# Fitting a minibinder to a ligase surface of mixed chemistry

This site puts hydrophobic and polar chemistry side by side. Leucines, valines and a tryptophan lie among arginines, histidines and glutamines, so a binder has to cover greasy surface without burying polar groups that lack a partner. The target is an NAD-dependent DNA ligase adenylation domain-containing protein from Caudoviricetes, and the binder is a helical miniprotein of 75 residues.

Target sequence: MTPLQELNHRERQVLVHAYLYYKLNKNLVGDNLYDHFSFDLDRLIKKYPEDFKKSVFYKDFHGFNPSSGYYLNYDQPWVRDRAFWLLKVT

Starting binder sequence: SEIEELLSKLSPDVREMMEKLLEMAEKGASREEIKIAVMDIIIFTIDDEDLFRVIRIYALILEEYFGENALERLQ

Modelled complex:
């Protein structure tokens, strides 16, 4: 995967798992793995700032704090769709 | 096989991830490992046709390698 593809993927991961956690009160992957996704995204943003500015969810992650996600714009139709698929495959 | 036919219809990036998932199952990965891996693929997959193929391949893997009757539940 290119840096841009990795950023887009991690942005999607964080949004979907934030929806599960904050909207649905679910934690399918556990706190340790969720923290890994969030801090890995933070490292990618810092390593590839030019790619981050081109990423699909740049506006959602501008000023991102990997320690919490309550403020993220996770309540989107596509995020909900993926969250319910994750629940169904569990 | 149906799995090979479905894999051939996936976009290249999604196909590569699903081929790795099948390899994990063939090498004896746990049910939990397979579940976690497919969750990442579902999140990665943007195209709806690819997503339906991902779900069907996953259900077939569960049936073949784990003895679960997943096709009806996941359709």
């Amino acid at each position: 995967m290119t840096p841009l593809q990795e950023l887009n993927h991690r942005e999607r991961q964080v949004l979907v798992h934030a929806y599960l956690y904050y909207k649905l009160n679910k934690n399918l992957v556990g706190d340790n793995l969720y923290d890994h996704f969030s801090f890995d995204l933070d490292r990618l943003i810092k390593k590839y700032p030019e790619d981050f500015k081109k990423s699909v969810f740049y506006k959602d992650f501008h000023g991102f704090n990997p320690s919490s996600g309550y403020y993220l714009n996770y309540d989107q139709p596509w995020v909900r769709d993926r969250a319910f698929w994750l629940l169904k495959v569990t | 096989s149906e799995i090979e036919e479905l894999l051939s219809k996936l976009s290249p990036d999604v196909r590569e991830m699903m081929e790795k998932l099948l390899e994990m199952a063939e090498k004896g990965a746990s049910r939990e490992e397979i579940k976690i891996a497919v969750m990442d693929i579902i999140i990665f997959t943007i195209d709806d046709e690819d997503l339906f193929r991902v779900i069907r391949i996953y259900a077939l893997i569960l049936e073949e390698y784990f003895g679960e009757n997943a096709l009806e539940r996941l359709q």

All structures here are computed, and every effect on binding is a prediction drawn from the modelled interface, with nothing measured.

In the starting design, the binder's helix 3 and the following loop run past target residues H9, R12, Q13, R82 and L86, while its helices 4 and 5 meet target W85, K88 and V89. Each step makes one or two replacements in the parent, meaning the best design so far, and is judged against it.

## The end of helix 3 and the adjoining loop

I42F brings a large predicted loss in binding. Like the isoleucine, the binder's phenylalanine lies against target L86 and V89 and hydrogen-bonds through its backbone to R82. Nearby, however, binder L51 loses contact with target W85. One possible reading is that the rigid ring fits this space poorly and disturbs its neighbours. The parent keeps I42.

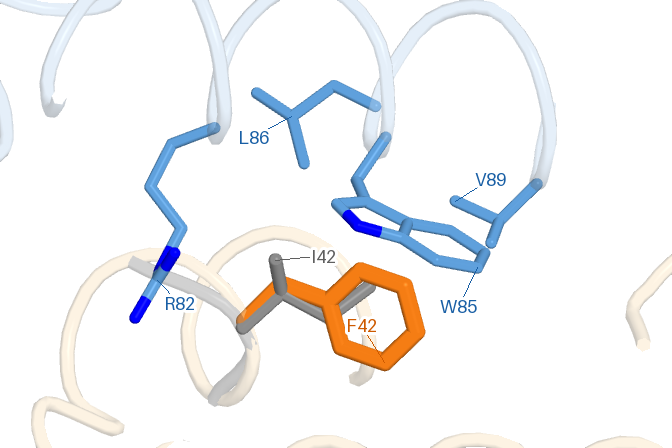
I42F beside target R82, W85, L86 and V89, with the old side chain in gray, the new one in orange and target residues in blue. In every panel, a dashed line is a polar contact in that particular model; the text follows the consensus of the predictions, so the two can differ.

I43V is expected to enhance affinity. Valine, one carbon smaller, preserves the isoleucine's contacts with target R12, Q13, V16 and L86, along with the backbone hydrogen bond to R12. Binder D48 gains a salt bridge to target R82, and binder L51 shifts from target W85 to R82. The smaller branched side chain may let the binder settle more comfortably. This design becomes the parent.

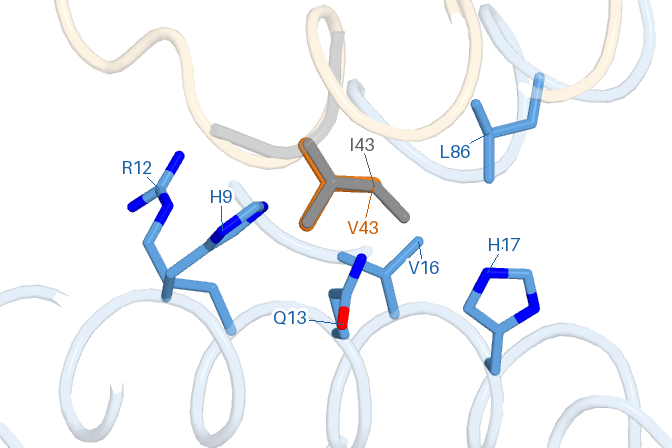
I43V among target H9, R12, Q13, V16, H17 and L86.

With I46T+L62R, predicted binding is weaker. In the binder's loop, I46 hydrogen-bonds through its backbone to target R82, whereas threonine gives up that bond and leans on R12. The arginine in helix 4 only grazes target V89, where leucine had no stable contact. Helix 4 gains contacts with target W85 and V89, but the binder's D48 salt bridge disappears. A disturbed loop is a plausible cause, though either replacement could be responsible, and neither is kept.

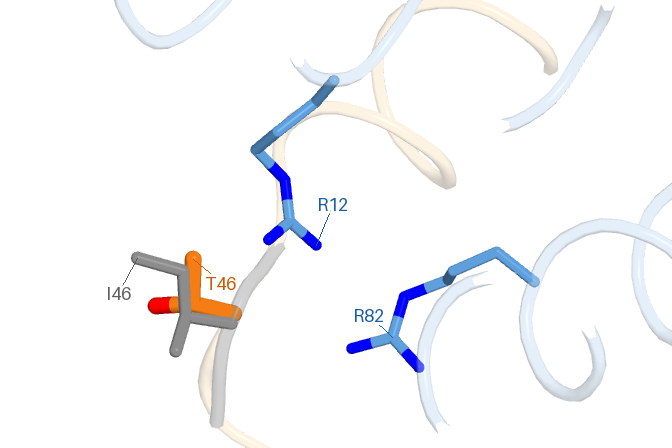
I46T with target R12 and R82.

F44Y leaves predicted binding essentially unchanged. Either binder ring rests against target M1 and H9, and the added hydroxyl finds no hydrogen-bond partner on the target. The ring that the two residues share appears to do the work, and F44 stays.

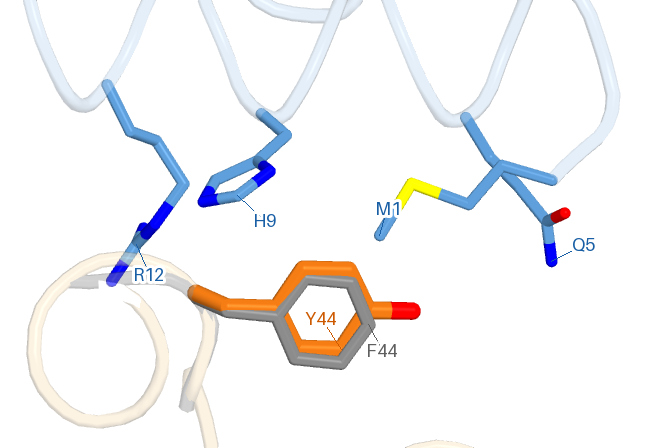
F44Y near target M1, Q5, H9 and R12.

For V43W, predicted binding is far weaker. The parent's valine nestles among target R12, Q13, V16 and L86, but with tryptophan the binder cannot be placed reliably, so there are no new contacts to interpret. The indole is probably much too large for a space that suits valine. V43 is retained.

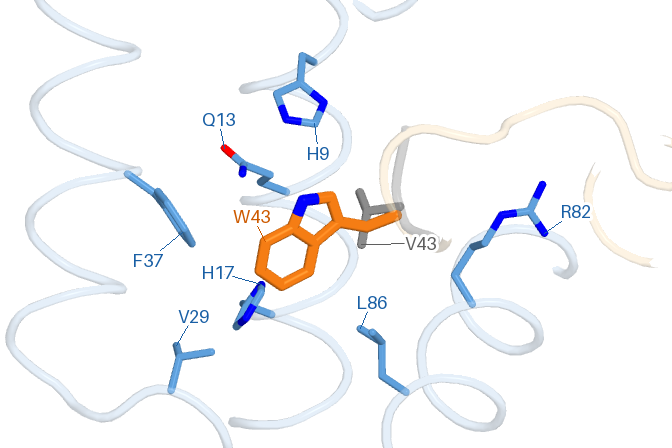
V43W with target H9, Q13, H17, V29, F37, R82 and L86.

## Along helix 3 and across to helix 5

I36L ranks about level with the parent. Both isomers merely brush target V29, so moving the branch point presumably matters little at this edge of the interface. The binder keeps I36.

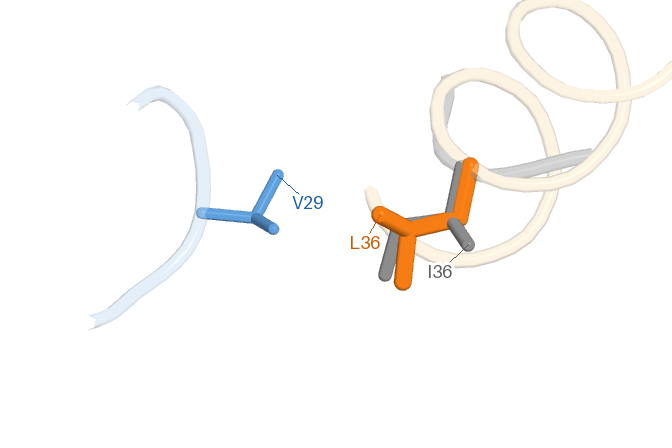
I36L next to target V29.

K35R+L74E is expected to reduce affinity sharply. The binder's arginine keeps the lysine's contact with target T90 and adds a hydrogen bond to the backbone of L28. In helix 5, glutamate loses the leucine's contact with target K88, and forms no lasting salt bridge despite the opposite charges. Binder helix 4 gains contacts, but I42 loses target V89, V43 loses L86, and T45 loses its backbone bond to R12. The new hydrogen bond may be poor compensation for a loosened centre, though the blame cannot be divided between the replacements. Both are dropped.

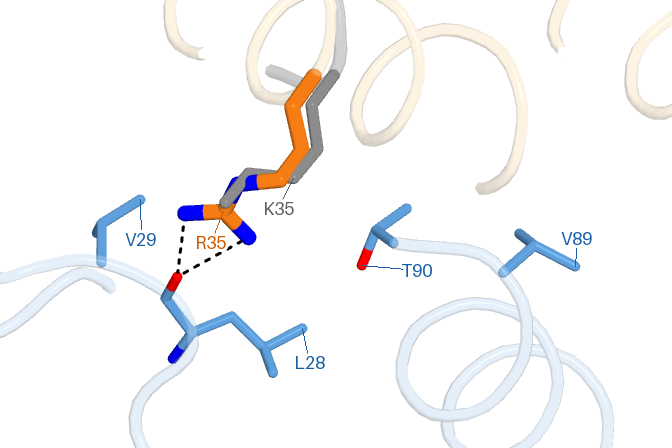
K35R with target L28, V29, V89 and T90.

D40Y+T45Y also gives a large predicted loss. Binder D40 makes side-chain hydrogen bonds to target H9 and Q13; tyrosine exchanges these for simple contact, keeping only the backbone bond to H9. In the loop, binder T45 has backbone bonds to target R12 and R82, and its replacement loses both, hardly reaching R12. The binder's D48 salt bridge goes too. Together, the bulky rings seem to disrupt a polar network, and the parent stands.

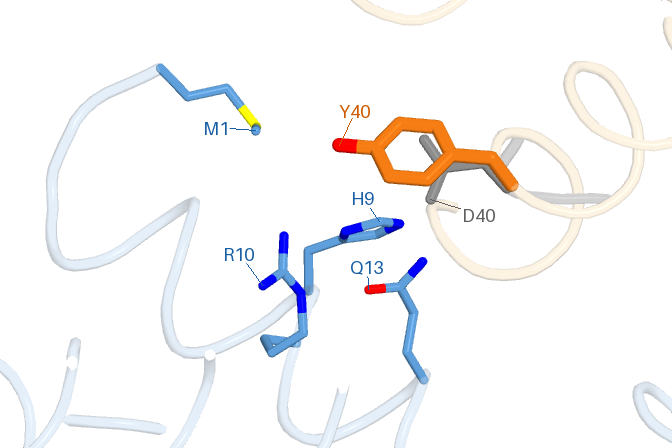
D40Y among target M1, H9, R10 and Q13.

## Around the rim

L71S makes no appreciable difference to predicted binding. Neither leucine nor serine at this position in the binder's helix 5 holds a contact with the target, which fits the outcome. The result says little about the stability of the binder's own fold, and L71 is kept.

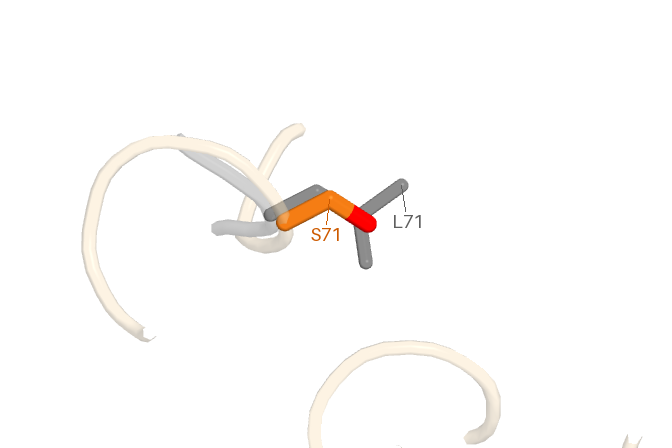
L71S, with no target residue close enough to be drawn.

E32L likewise ranks about the same as the parent. The glutamate in binder helix 3 just skims target V29, and leucine makes no persistent contact at all. A hydrophobic side chain presumably gains nothing when it has no surface to cover, and E32 remains.

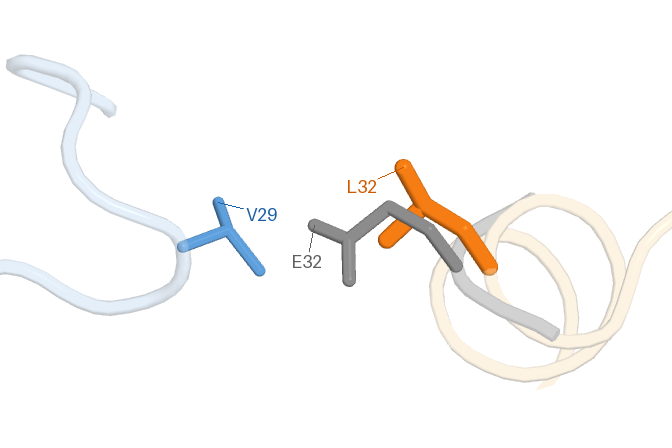
E32L and target V29.

With D48S, predicted binding is effectively unchanged. Serine removes the salt bridge from binder helix 4 to target R82 and supplies no contact in its place. That bridge appeared with I43V, yet this result suggests it is not the source of that predicted gain. Salt bridges often contribute little overall because both charges also interact well with water. The parent retains D48.

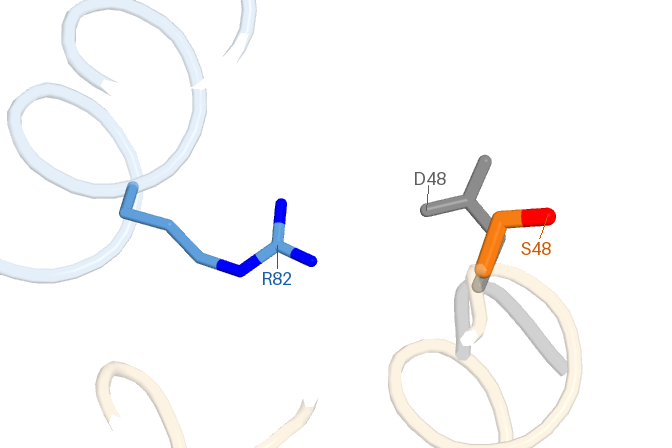
D48S beside target R82.

## The patch around target V29, V89 and T90

Predicted binding is stronger with K35L+V38A. Where the binder's lysine meets only target T90, leucine reaches both V89 and T90. Alanine gives up the valine's marginal contact with target V89, and binder M39 loses touch with T90. An uncharged, hydrophobic side chain at position 35 plausibly suits these methyl-bearing residues, and trimming position 38 may make room for it. Neither replacement is tested alone, so the credit belongs to the pair, and both enter the new parent.

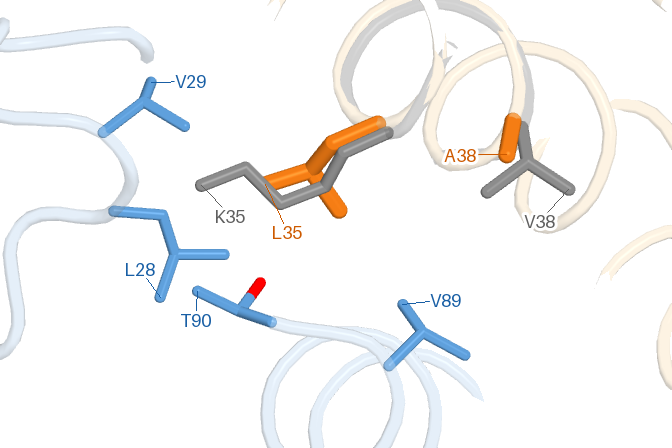
K35L+V38A with target L28, V29, V89 and T90.

E32Q yields neither a clear predicted gain nor a clear loss. Glutamine, like glutamate, sits at the very limit of contact with target V29. Taken with E32L, this suggests that charge at binder position 32 matters little to the interface. The replacement is not carried forward.

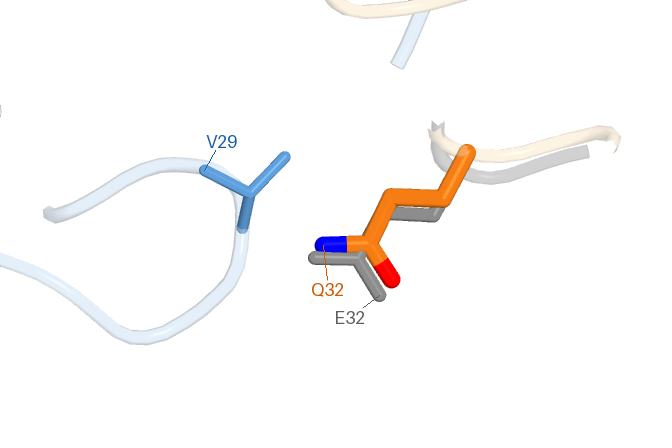
E32Q near target V29.

L35D+I36A ranks lower than the parent. Aspartate scarcely reaches target V89, whereas leucine covers V89 and T90, and alanine loses the contact that binder I36 now makes with target V29. Binder M39 regains target T90, and binder Y58 gains a hydrogen bond to the backbone of V89. The likely cost is lost hydrophobic cover, perhaps worsened by a carboxylate beside nonpolar surface, but the two effects are not separated. L35 and I36 stay.

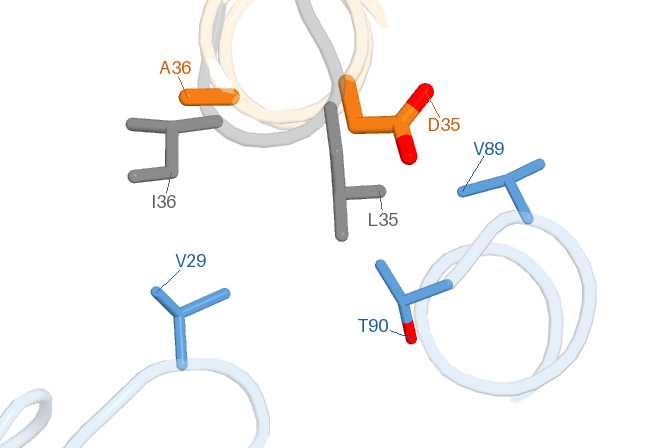
L35D+I36A with target V29, V89 and T90.

## The helix bearing target R82 to V89, and its neighbours

For L74F, predicted binding is about the same. The binder's leucine touches target K88 and V89, while phenylalanine touches only V89. Binder R73 loses its hydrogen bond to the backbone of target K88, and the backbone of binder Q75 gains one to that lysine. The end of helix 5 appears able to trade one arrangement for another. L74 is kept.

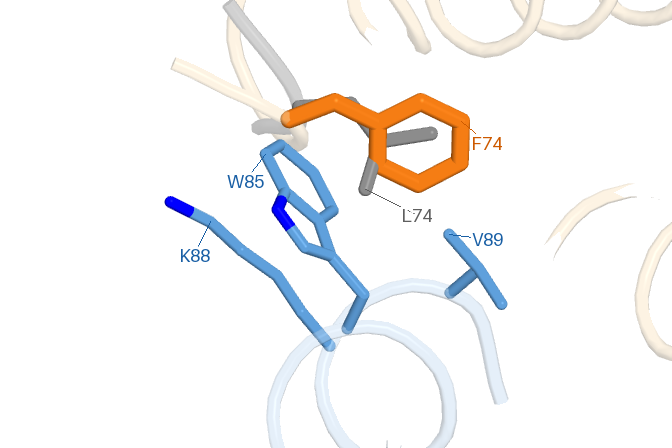
L74F beside target W85, K88 and V89.

M39I+L51Y is expected to reduce affinity greatly. The binder's isoleucine meets target L28 and L86 just as methionine does, and tyrosine adds target W85 to the leucine's contact with R82. These local contacts do not explain the result. Elsewhere, binder Y58 gains a hydrogen bond to the backbone of target V89, while binder D13 loses its bond to target Q5 and binder T45 its backbone bond to R12. Either the branching or the added bulk might shift the binder, and neither replacement is adopted.

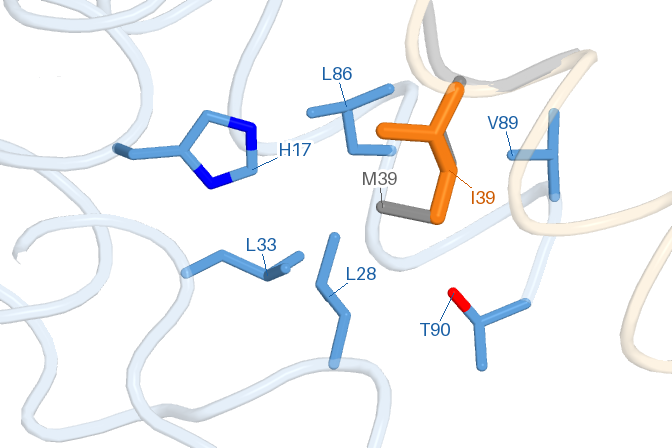
M39I among target H17, L28, L33, L86, V89 and T90.

D40Q+V43L produces a predicted loss. The binder's glutamine keeps the backbone bond to target H9 but lacks the aspartate's side-chain bonds to H9 and Q13. Leucine retains the backbone bond to target R12 and still touches Q13, V16 and L86, but its side chain meets R82 instead of R12. Binder Y58 again bonds to the backbone of target V89. Lost polar pairing and a larger residue at position 43 are both plausible causes, and the parent is unchanged.

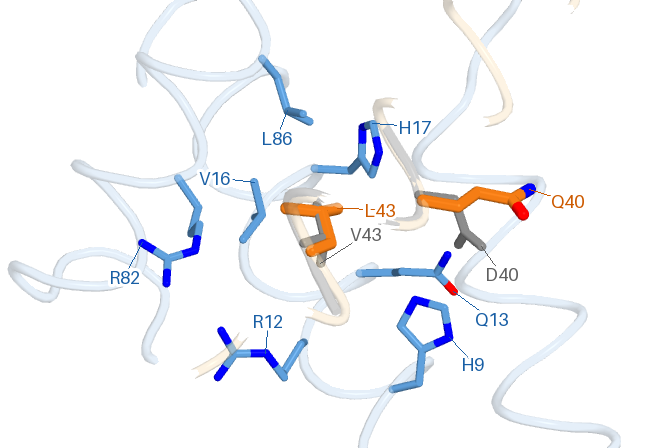
D40Q+V43L with target H9, R12, Q13, V16, H17, R82 and L86.

## What this target wants from a binder

The best design overall carries K35L+V38A+I43V. Its predicted binding is far stronger than that of the starting design, and its interface is modelled with confidence.

Final binder sequence: SEIEELLSKLSPDVREMMEKLLEMAEKGASREEILIAAMDIIVFTIDDEDLFRVIRIYALILEEYFGENALERLQ

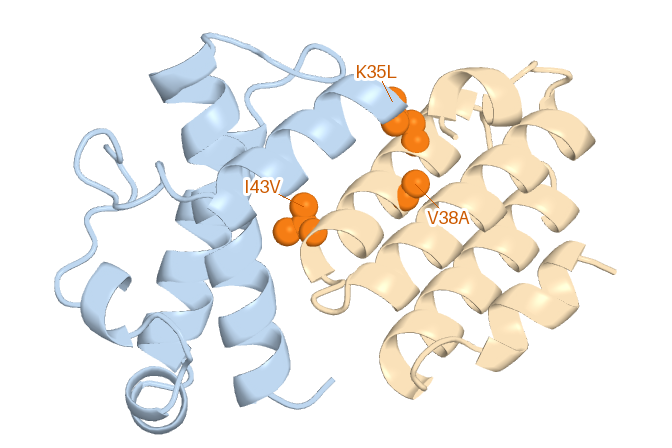
The whole final complex, with the target in pale blue, the binder in pale orange and the side chains that differ from the start as orange spheres.

The predictions favor closely fitting aliphatic side chains along binder helix 3. The clearest evidence is for valine at position 43, against target R12, Q13, V16 and L86, and for isoleucine over phenylalanine at 42, against target L86 and V89. They also favor leucine at 35, paired with alanine at 38, to cover target V89 and T90. Binder M39 lies against target L28 and L86, and either phenylalanine or tyrosine serves at 44, beside target M1 and H9.

On the polar side, the predictions favor keeping binder D40 paired with target H9 and Q13, and preserving the backbone bonds from binder residues 42, 43, 45 and 46 to the target's R12 and R82 region. The evidence for D40, T45 and I46, as for M39 and L51, comes only from paired replacements. Beyond this centre, binder I55, Y58 and L74 cover target W85, K88 and V89, with phenylalanine tolerated at 74. Binder positions 32, 48 and 71 are indifferent to the replacements tried.

Above all, the predictions argue against large aromatic rings at binder positions 42 and 43. More tentatively, they discourage aspartate at 35, glutamate at 74, and chasing an extra contact at the edge at the expense of the central packing and hydrogen bonds.